The target is the bacterial HTH-type transcriptional regulator immR: MKYKVKIQELRKEKGLSQQELADKLNISQMMISKYENKSIDPSLERLVEIASILDVSLDELVEFNKIHDKYSKEIKNKW

The starting design is a 93-residue minibinder: SRLTVEEAVDLTIDTIRRNPGGAAPDSEDGEVAYLLLAIAIDRLLLVARARGETVDEARVERLLEAARRTGGERDAATAREVYEIVRAFRERR

Folding the sequences together gives this model.
Amino acid sequence: MKYKVKIQELRKEKGLSQQELADKLNISQMMISKYENKSIDPSLERLVEIASILDVSLDELVEFNKIHDKYSKEIKNKW
Amino acid sequence: SRLTVEEAVDLTIDTIRRNPGGAAPDSEDGEVAYLLLAIAIDRLLLVARARGETVDEARVERLLEAARRTGGERDAATAREVYEIVRAFRERR
């Protein structure tokens, strides 16, 4: 697919349960479970919100596939 | 040497425009373009915060002008929309 979202990995790294993250997002734990097992893709707004709550950069949260990864790397290399 | 953040946003938007599917916001390529732009803007805000700086209206206008220079008024409007989304969540904390 176009990219992968590392919600479970980063959530666990920050010591949050699925329920705790769901509460902070004001959504159900079921929705967090669906994000983490990839059955639903979060919207851009949701991704930014999750990154903010987990106190990680959006760049840390998202991993692009090989085709799109070159664009991300080009941007990072220019910074 | 490294680009300014504004130049990085210019490059991001130019890169997105060269992707044939990247302009359509509801397509898979359009979604990636939005996400790449969001990543660039997120870095702008996070770097400014790490330096103890605030992002003010003049900086926003430079960002929008850079987008306009690269991709015209549509890309400037898109950059403003993404900037407002990212700012809304980063500055609430």

The binder's helix 2 lies across a largely hydrophobic patch that includes target Y3, L44, L58, V62 and F64. Helix 4 meets target E45, V48, E49 and S52, while helix 1 reaches target Y71, I75 and K78. All structures and binding effects here are model predictions, and experiments might show otherwise. Substitutions are always in the binder, and each variant is built on and compared with the best design so far.

Are E31Q and V32I likely to make the binder stickier? Yes, likely much stickier, and both are carried forward. In helix 2, Q31 drops a negative charge and a faint contact with target Y3. V32 rested against target K2, F64 and H68, whereas I32 only grazes Y3 and F64. The binder shifts, bringing its L35 against target L47, but these contacts do not explain so large a gain.

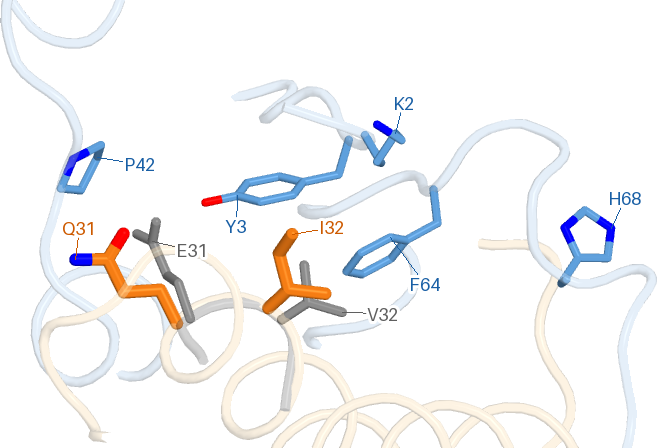
V32I and E31Q near target K2, Y3, F64 and H68, with old side chains gray, new ones orange and target residues blue. The close-ups each come from a single predicted structure, whose polar contacts are dashed; the text follows the consensus of the predictions, so the two can differ.

Suppose L35F and D42E were present: would this be a poorer binder? Yes, a far poorer one is predicted. The bulkier F35 keeps target Y3 and L47 and gains L44, but leaves V62 and F64 as the pose shifts. Also in helix 2, E42 preserves the hydrogen bond to the backbone of target L58 but brings its charge close to target D59. Poor fit and repulsion could both contribute.

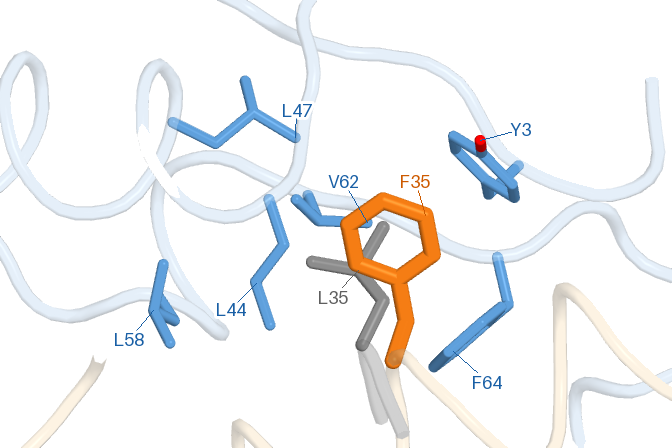
L35F among target Y3, L44, L47, L58, V62 and F64.

On a budget that covers only improved binding, do L11R and R62G qualify? They don't; predicted binding falls sharply. L11 in helix 1 had no stable partner, and R11 forms a salt bridge with target E74. G62 gives up a light touch on target W79, and the binder moves. Glycine may destabilize helix 3, outweighing the new salt bridge.

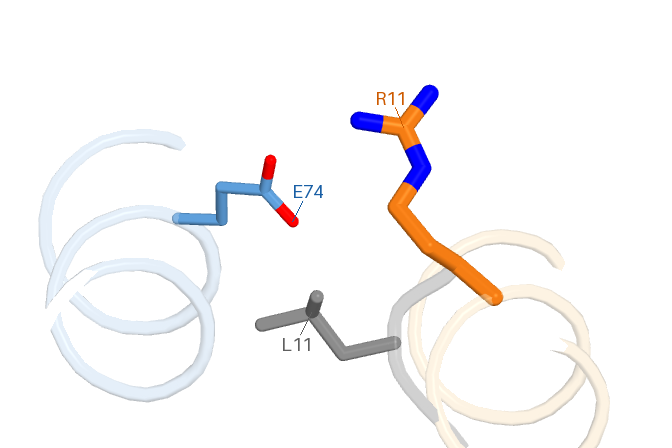
L11R beside target E74, with the old binder overlaid on the new pose.

Weaker or stronger: the binder with N19H, G22F and R69E? Stronger, the model predicts, and this becomes the best design so far. Loop residue N19 had no lasting contact, while H19 lies against target Y71 and E74 and hydrogen-bonds to E74, as suits a polar ring. Positions 22 and 69 make no stable contact before or after. The pose adjusts, setting binder L3 and A8 against target W79 and L11 against target K78. H19 is a plausible contributor, though it is not tested alone.

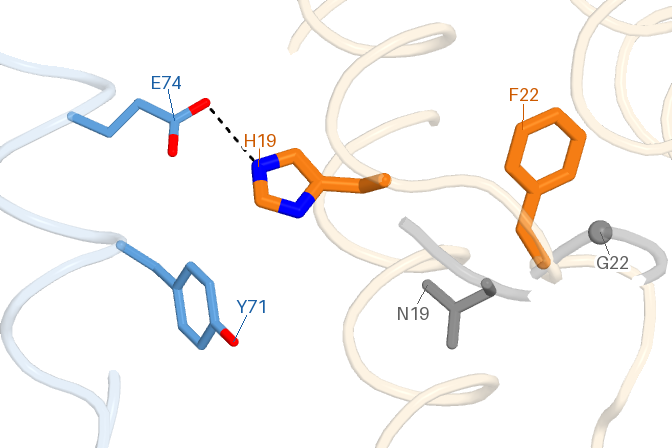
N19H and G22F with target Y71 and E74, the old binder superimposed on the new pose.

Would D14R, I32K and L36A make the binder stickier? No, likely less sticky. In helix 1, D14 formed a salt bridge with target K78, where R14 now puts a like charge. In helix 2, K32 keeps target H68 but loses Y71, and the small A36 keeps Y71 but loses F64 and I75. Charge pairing and hydrophobic burial both appear to suffer.

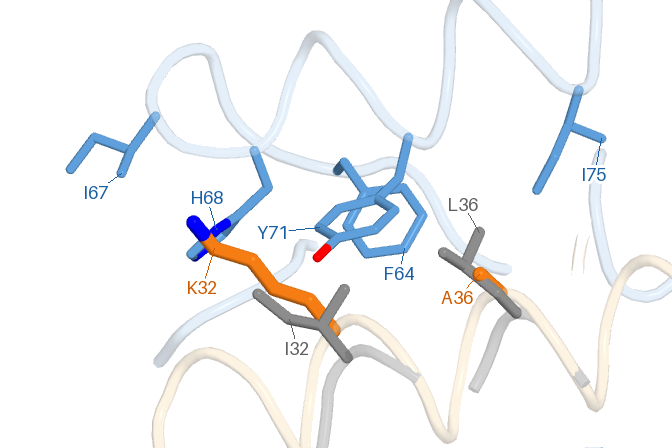
I32K and L36A near target F64, H68, Y71 and I75.

Suppose the binder carried A8G, Q31H and L44Y: would it bind more poorly? Yes, far more poorly in the prediction. In helix 1, G8 lacks the methyl group that sat against target W79, and H31 loses a slight contact with target K2. Binder Y44 engages W79 more than leucine did, but binder L3 and L11 come away from that ring, and D14 loses its salt bridge. The new packing seems a poor exchange for the old.

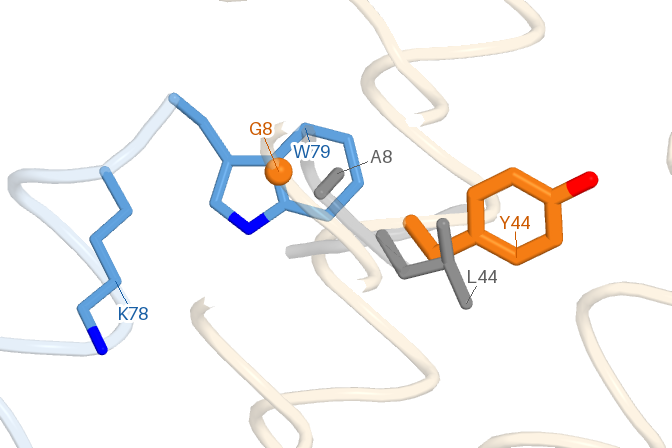
A8G and L44Y near target K78 and W79, with the old binder overlaid on the new pose.

If only gains in binding are worth paying for, do I39R and A40Q qualify? They don't; modelled binding goes down. I39, in the middle of helix 2, touched target L58, D59, F64 and I75. R39 gains a salt bridge with D59 and hydrogen bonds to the target backbone at E74 and I75, but leaves L58 and F64. Q40 lies against target W79, which alanine only brushed. The polar gains may not repay the lost hydrophobic contact.

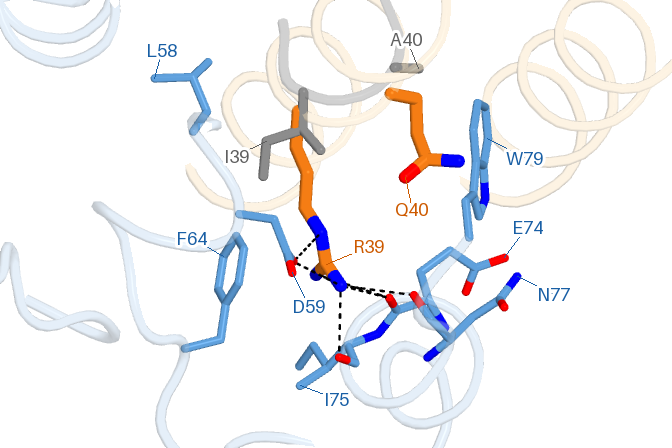
I39R and A40Q among target L58, D59, F64, E74, I75 and W79.

Is the binder weaker or stronger with L3A, I39V and R90Q? It is predicted to be much weaker. Each side chain gets shorter: A3, in a loop, loses target W79, and V39 no longer reaches target I75. In helix 4, Q90 loses arginine's hydrogen bond to the backbone of target V56. Any of these losses could matter.

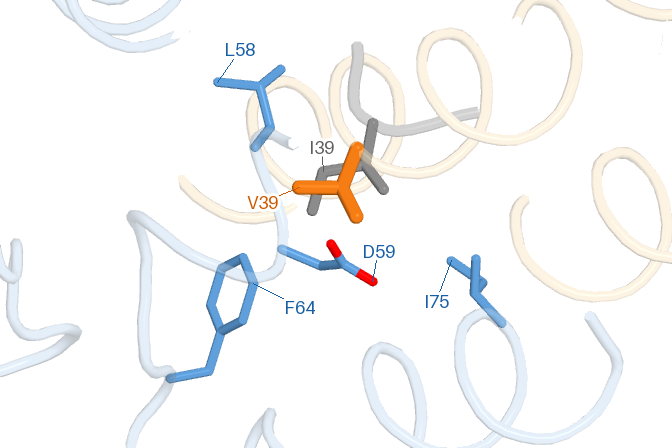
I39V with target L58, D59, F64 and I75.

Are L36Y and L44R likely to add stickiness? No, the binder is likely much less sticky. Y36 keeps leucine's partners, target F64, Y71 and I75, and adds S72. Binder R44, further along helix 2, settles against target W79. However, binder I32 loses Y71, I39 loses I75 and R43 loses W79, suggesting that the larger side chains displace their neighbours.

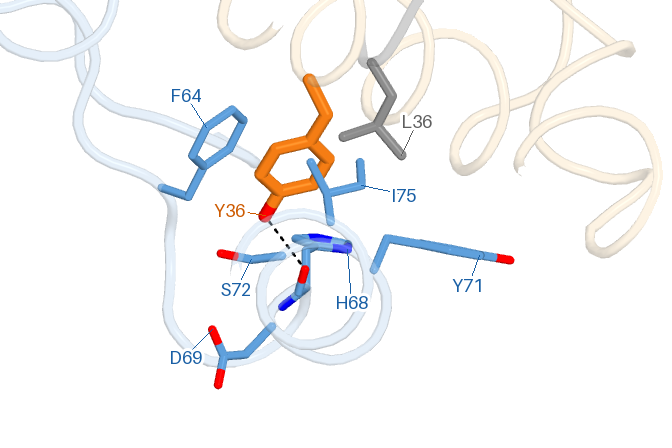
L36Y among target F64, Y71, S72 and I75.

Suppose E28W, I39V and A40S were present: would binding suffer? Yes, a poorer binder is expected. In helix 2, W28 trades glutamate's hydrogen bond to target H68 for packing against target M1 and H68. V39 this time keeps target I75 but loses F64, and S40, like alanine, only skims target W79. Valine again seems too short to span the site, though the lost hydrogen bond may also count.

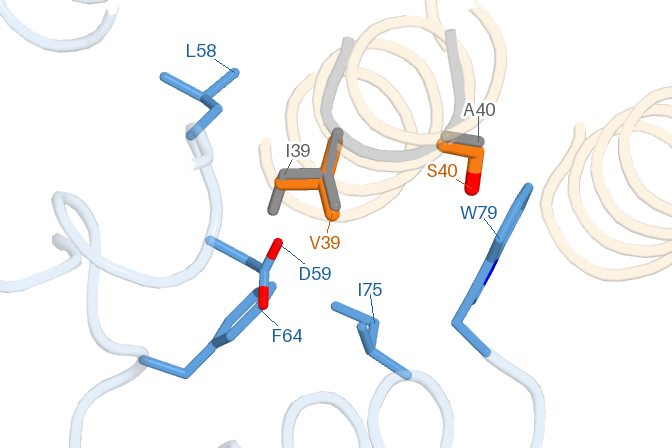
I39V and A40S near target L58, D59, F64, I75 and W79.

Do L11Y and F89N earn a place in a budget reserved for better binding? They don't; computed binding drops. L11 nestled against target K78 and W79, while Y11 finds no stable partner. In helix 4, the ring of F89 covered target E45, V48 and E49, but the small, polar N89 reaches only V48. Both substitutions probably bury less surface.

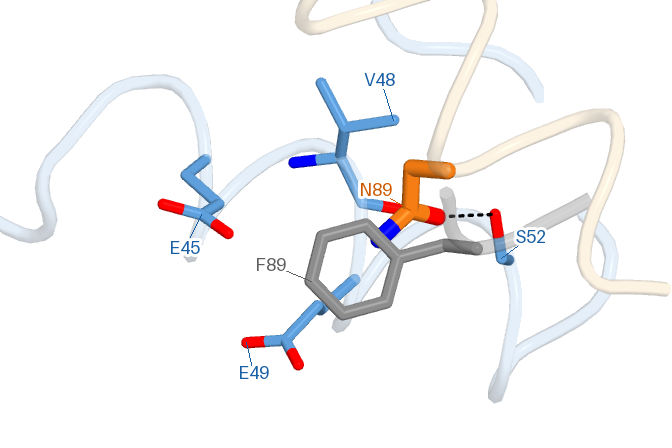
F89N beside target E45, V48, E49 and S52.

Weaker or stronger: the binder with A8E, E28R and I32L? Much weaker, by prediction. E8 leaves target W79 and ends up near the like charge of target D59. R28 loses the hydrogen bond to target H68, and L32 moves from target H68 and Y71 to Y3. The whole binder shifts, pulling its L3 and L11 off W79, so the cost may lie in the altered pose.

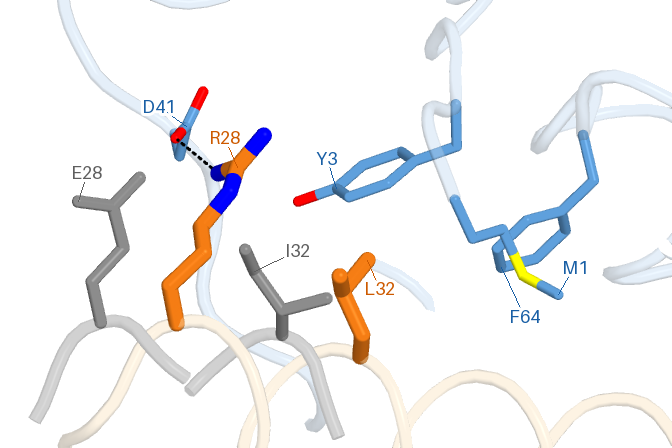
I32L and E28R near target M1, Y3 and F64, the old binder superimposed on the new pose.

Should L35M and A40Q make the binder stickier? No, binding is likely unchanged, and neither is kept. Flexible, hydrophobic M35 retains leucine's contacts with target Y3, V62 and F64. Q40 now meets target I75 and hydrogen-bonds to W79, without a net benefit. Since A40Q is tolerated here, I39R looks the likelier cause of the earlier loss with that pair.

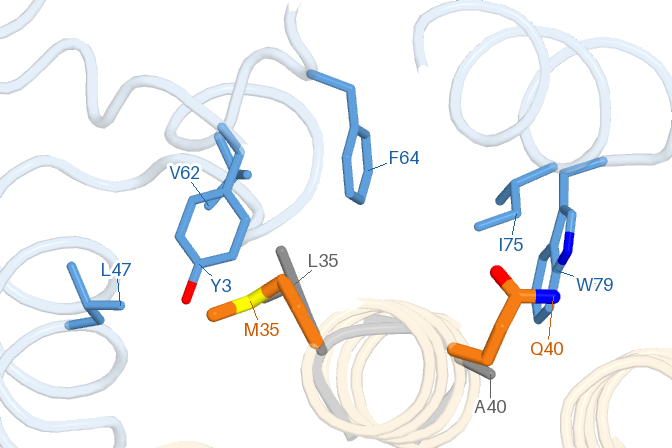
L35M and A40Q with target Y3, V62, F64, I75 and W79.

Suppose R18E and Y83F were introduced: would this be a poorer binder? No, a better one is predicted, and both are carried forward. In helix 1, R18 held a positive charge next to target K78. E18 forms a salt bridge there instead, although it sits near target E74 and binder D14 loses its own bridge to K78. Position 83 in helix 4 has no stable contact either way. Relief of the repulsion with K78 is a reasonable, unproven explanation.

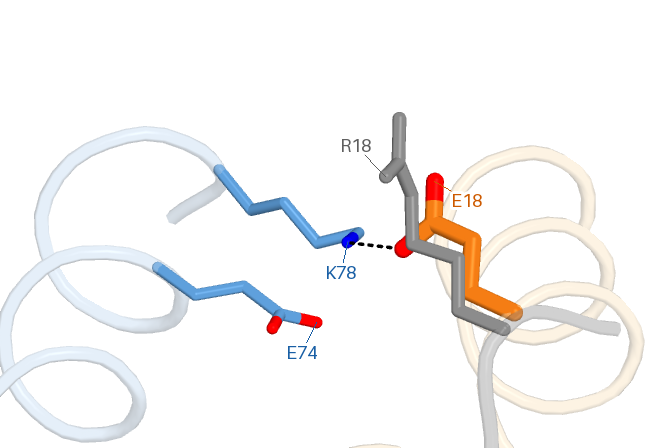
R18E with target E74 and K78.

With funds only for improved binding, do T12S and V86L qualify? They don't; predicted binding is flat. In helix 1, S12 grazes target W79 as threonine did. In helix 4, L86 keeps target V48 and adds target L44, but binder F89 loses a backbone hydrogen bond to target S52 and I39 loses target L58. Gains and losses may cancel.

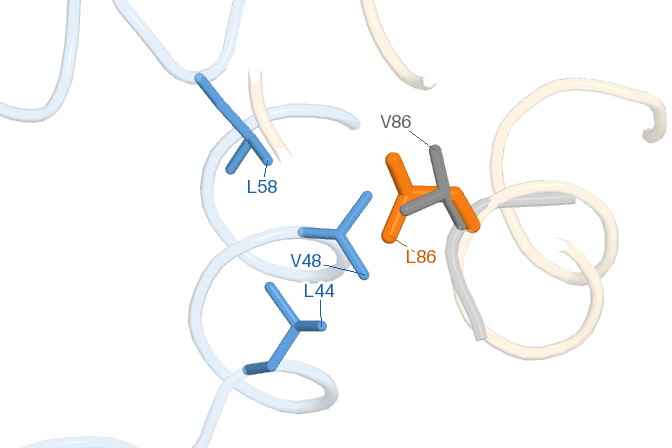
V86L near target L44, V48 and L58.

Do L11A and I32V leave the binder weaker or stronger? Weaker, the model predicts. A11 still touches target W79 but cannot reach K78, and V32 keeps target K2 and Y71 but loses H68. With little else changing, the trimmed hydrophobic contact is the probable cause.

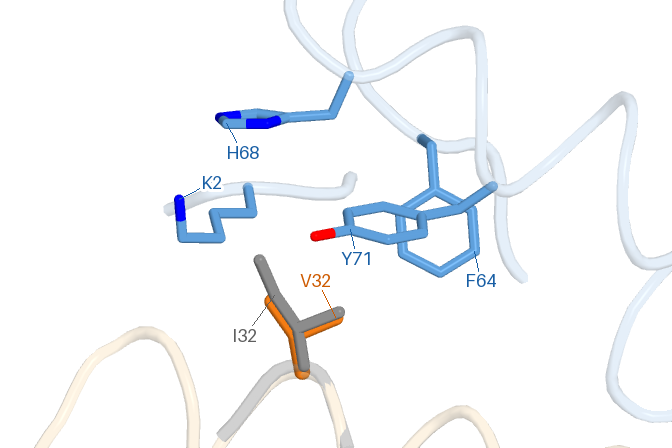
I32V among target K2, F64, H68 and Y71.

Are A8I, I39R and R90H likely to make the binder stickier? No, likely far less sticky. The branched I8 leaves target W79, and H90 loses both target A51 and the hydrogen bond to the V56 backbone. R39 forms salt bridges with target D59 and D69 but loses I75. The pose shifts, and binder L3 and L11 come off W79. Again, new salt bridges do not appear to offset disrupted packing.

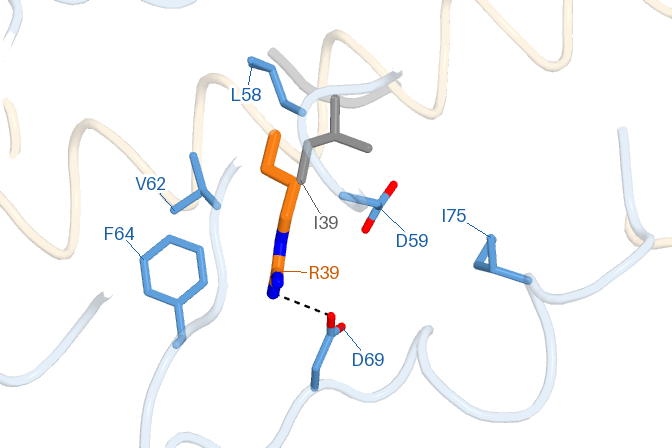
I39R among target L58, D59, F64, D69 and I75.

Suppose L35P and V86D were present: would the binder be poorer? Yes, far poorer in the model. P35 still touches target Y3 and F64, and D86 still touches target V48, but binder E28 loses target K2 and H68, and I85 loses target L44. Proline probably distorts helix 2, while aspartate puts a charge against a hydrophobic side chain.

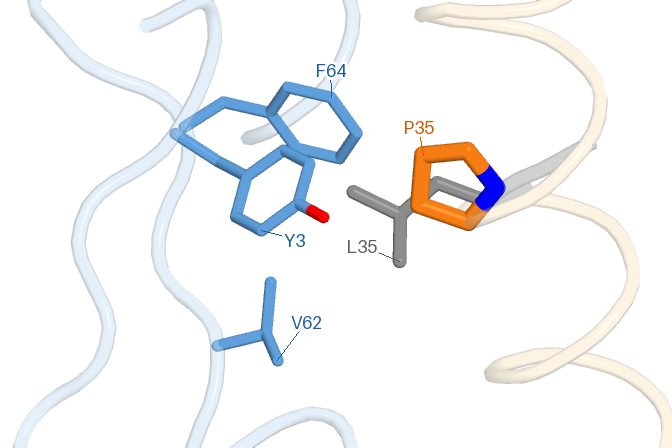
L35P beside target Y3, V62 and F64.

The best design overall carries R18E, N19H, G22F, E31Q, V32I, R69E and Y83F, and is predicted to bind far better than the start, with a confidently modelled interface: SRLTVEEAVDLTIDTIREHPGFAAPDSEDGQIAYLLLAIAIDRLLLVARARGETVDEARVERLLEAARETGGERDAATAREVFEIVRAFRERR

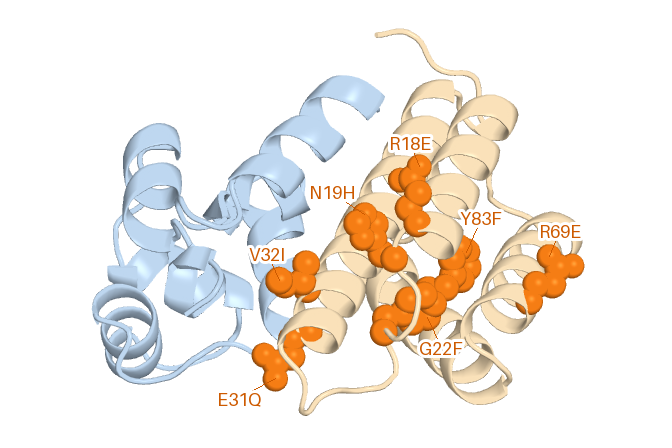
The final complex, with the target pale blue, the binder pale orange and side chains that differ from the start as orange spheres.

What does this target want from a binder? Since substitutions came in groups, single-position preferences are inferences. The predictions favor a core of medium-sized hydrophobic side chains on helix 2: I32 against target H68 and Y71, leucine or methionine at 35 against target Y3 and F64, L36 against target F64, Y71 and I75, and I39 against target L58 and I75. On helix 4, they favor valine or leucine at 86 and the ring of F89 over target V48. Around target W79, they favor binder L3, a small A8 and L11.

At the rim, the favored polar groups are binder E18 facing target K78, H19 bonding to target E74, E28 to target H68 and a neutral Q31 to target K2, with binder D42 and R90 holding the target backbone at L58 and V56. The predictions argue against aromatic rings at binder positions 35 and 36, shortened or charged side chains in the core, positive charge beside target K78, and glycine or proline within helices. An added salt bridge seems a poor trade when it costs hydrophobic packing.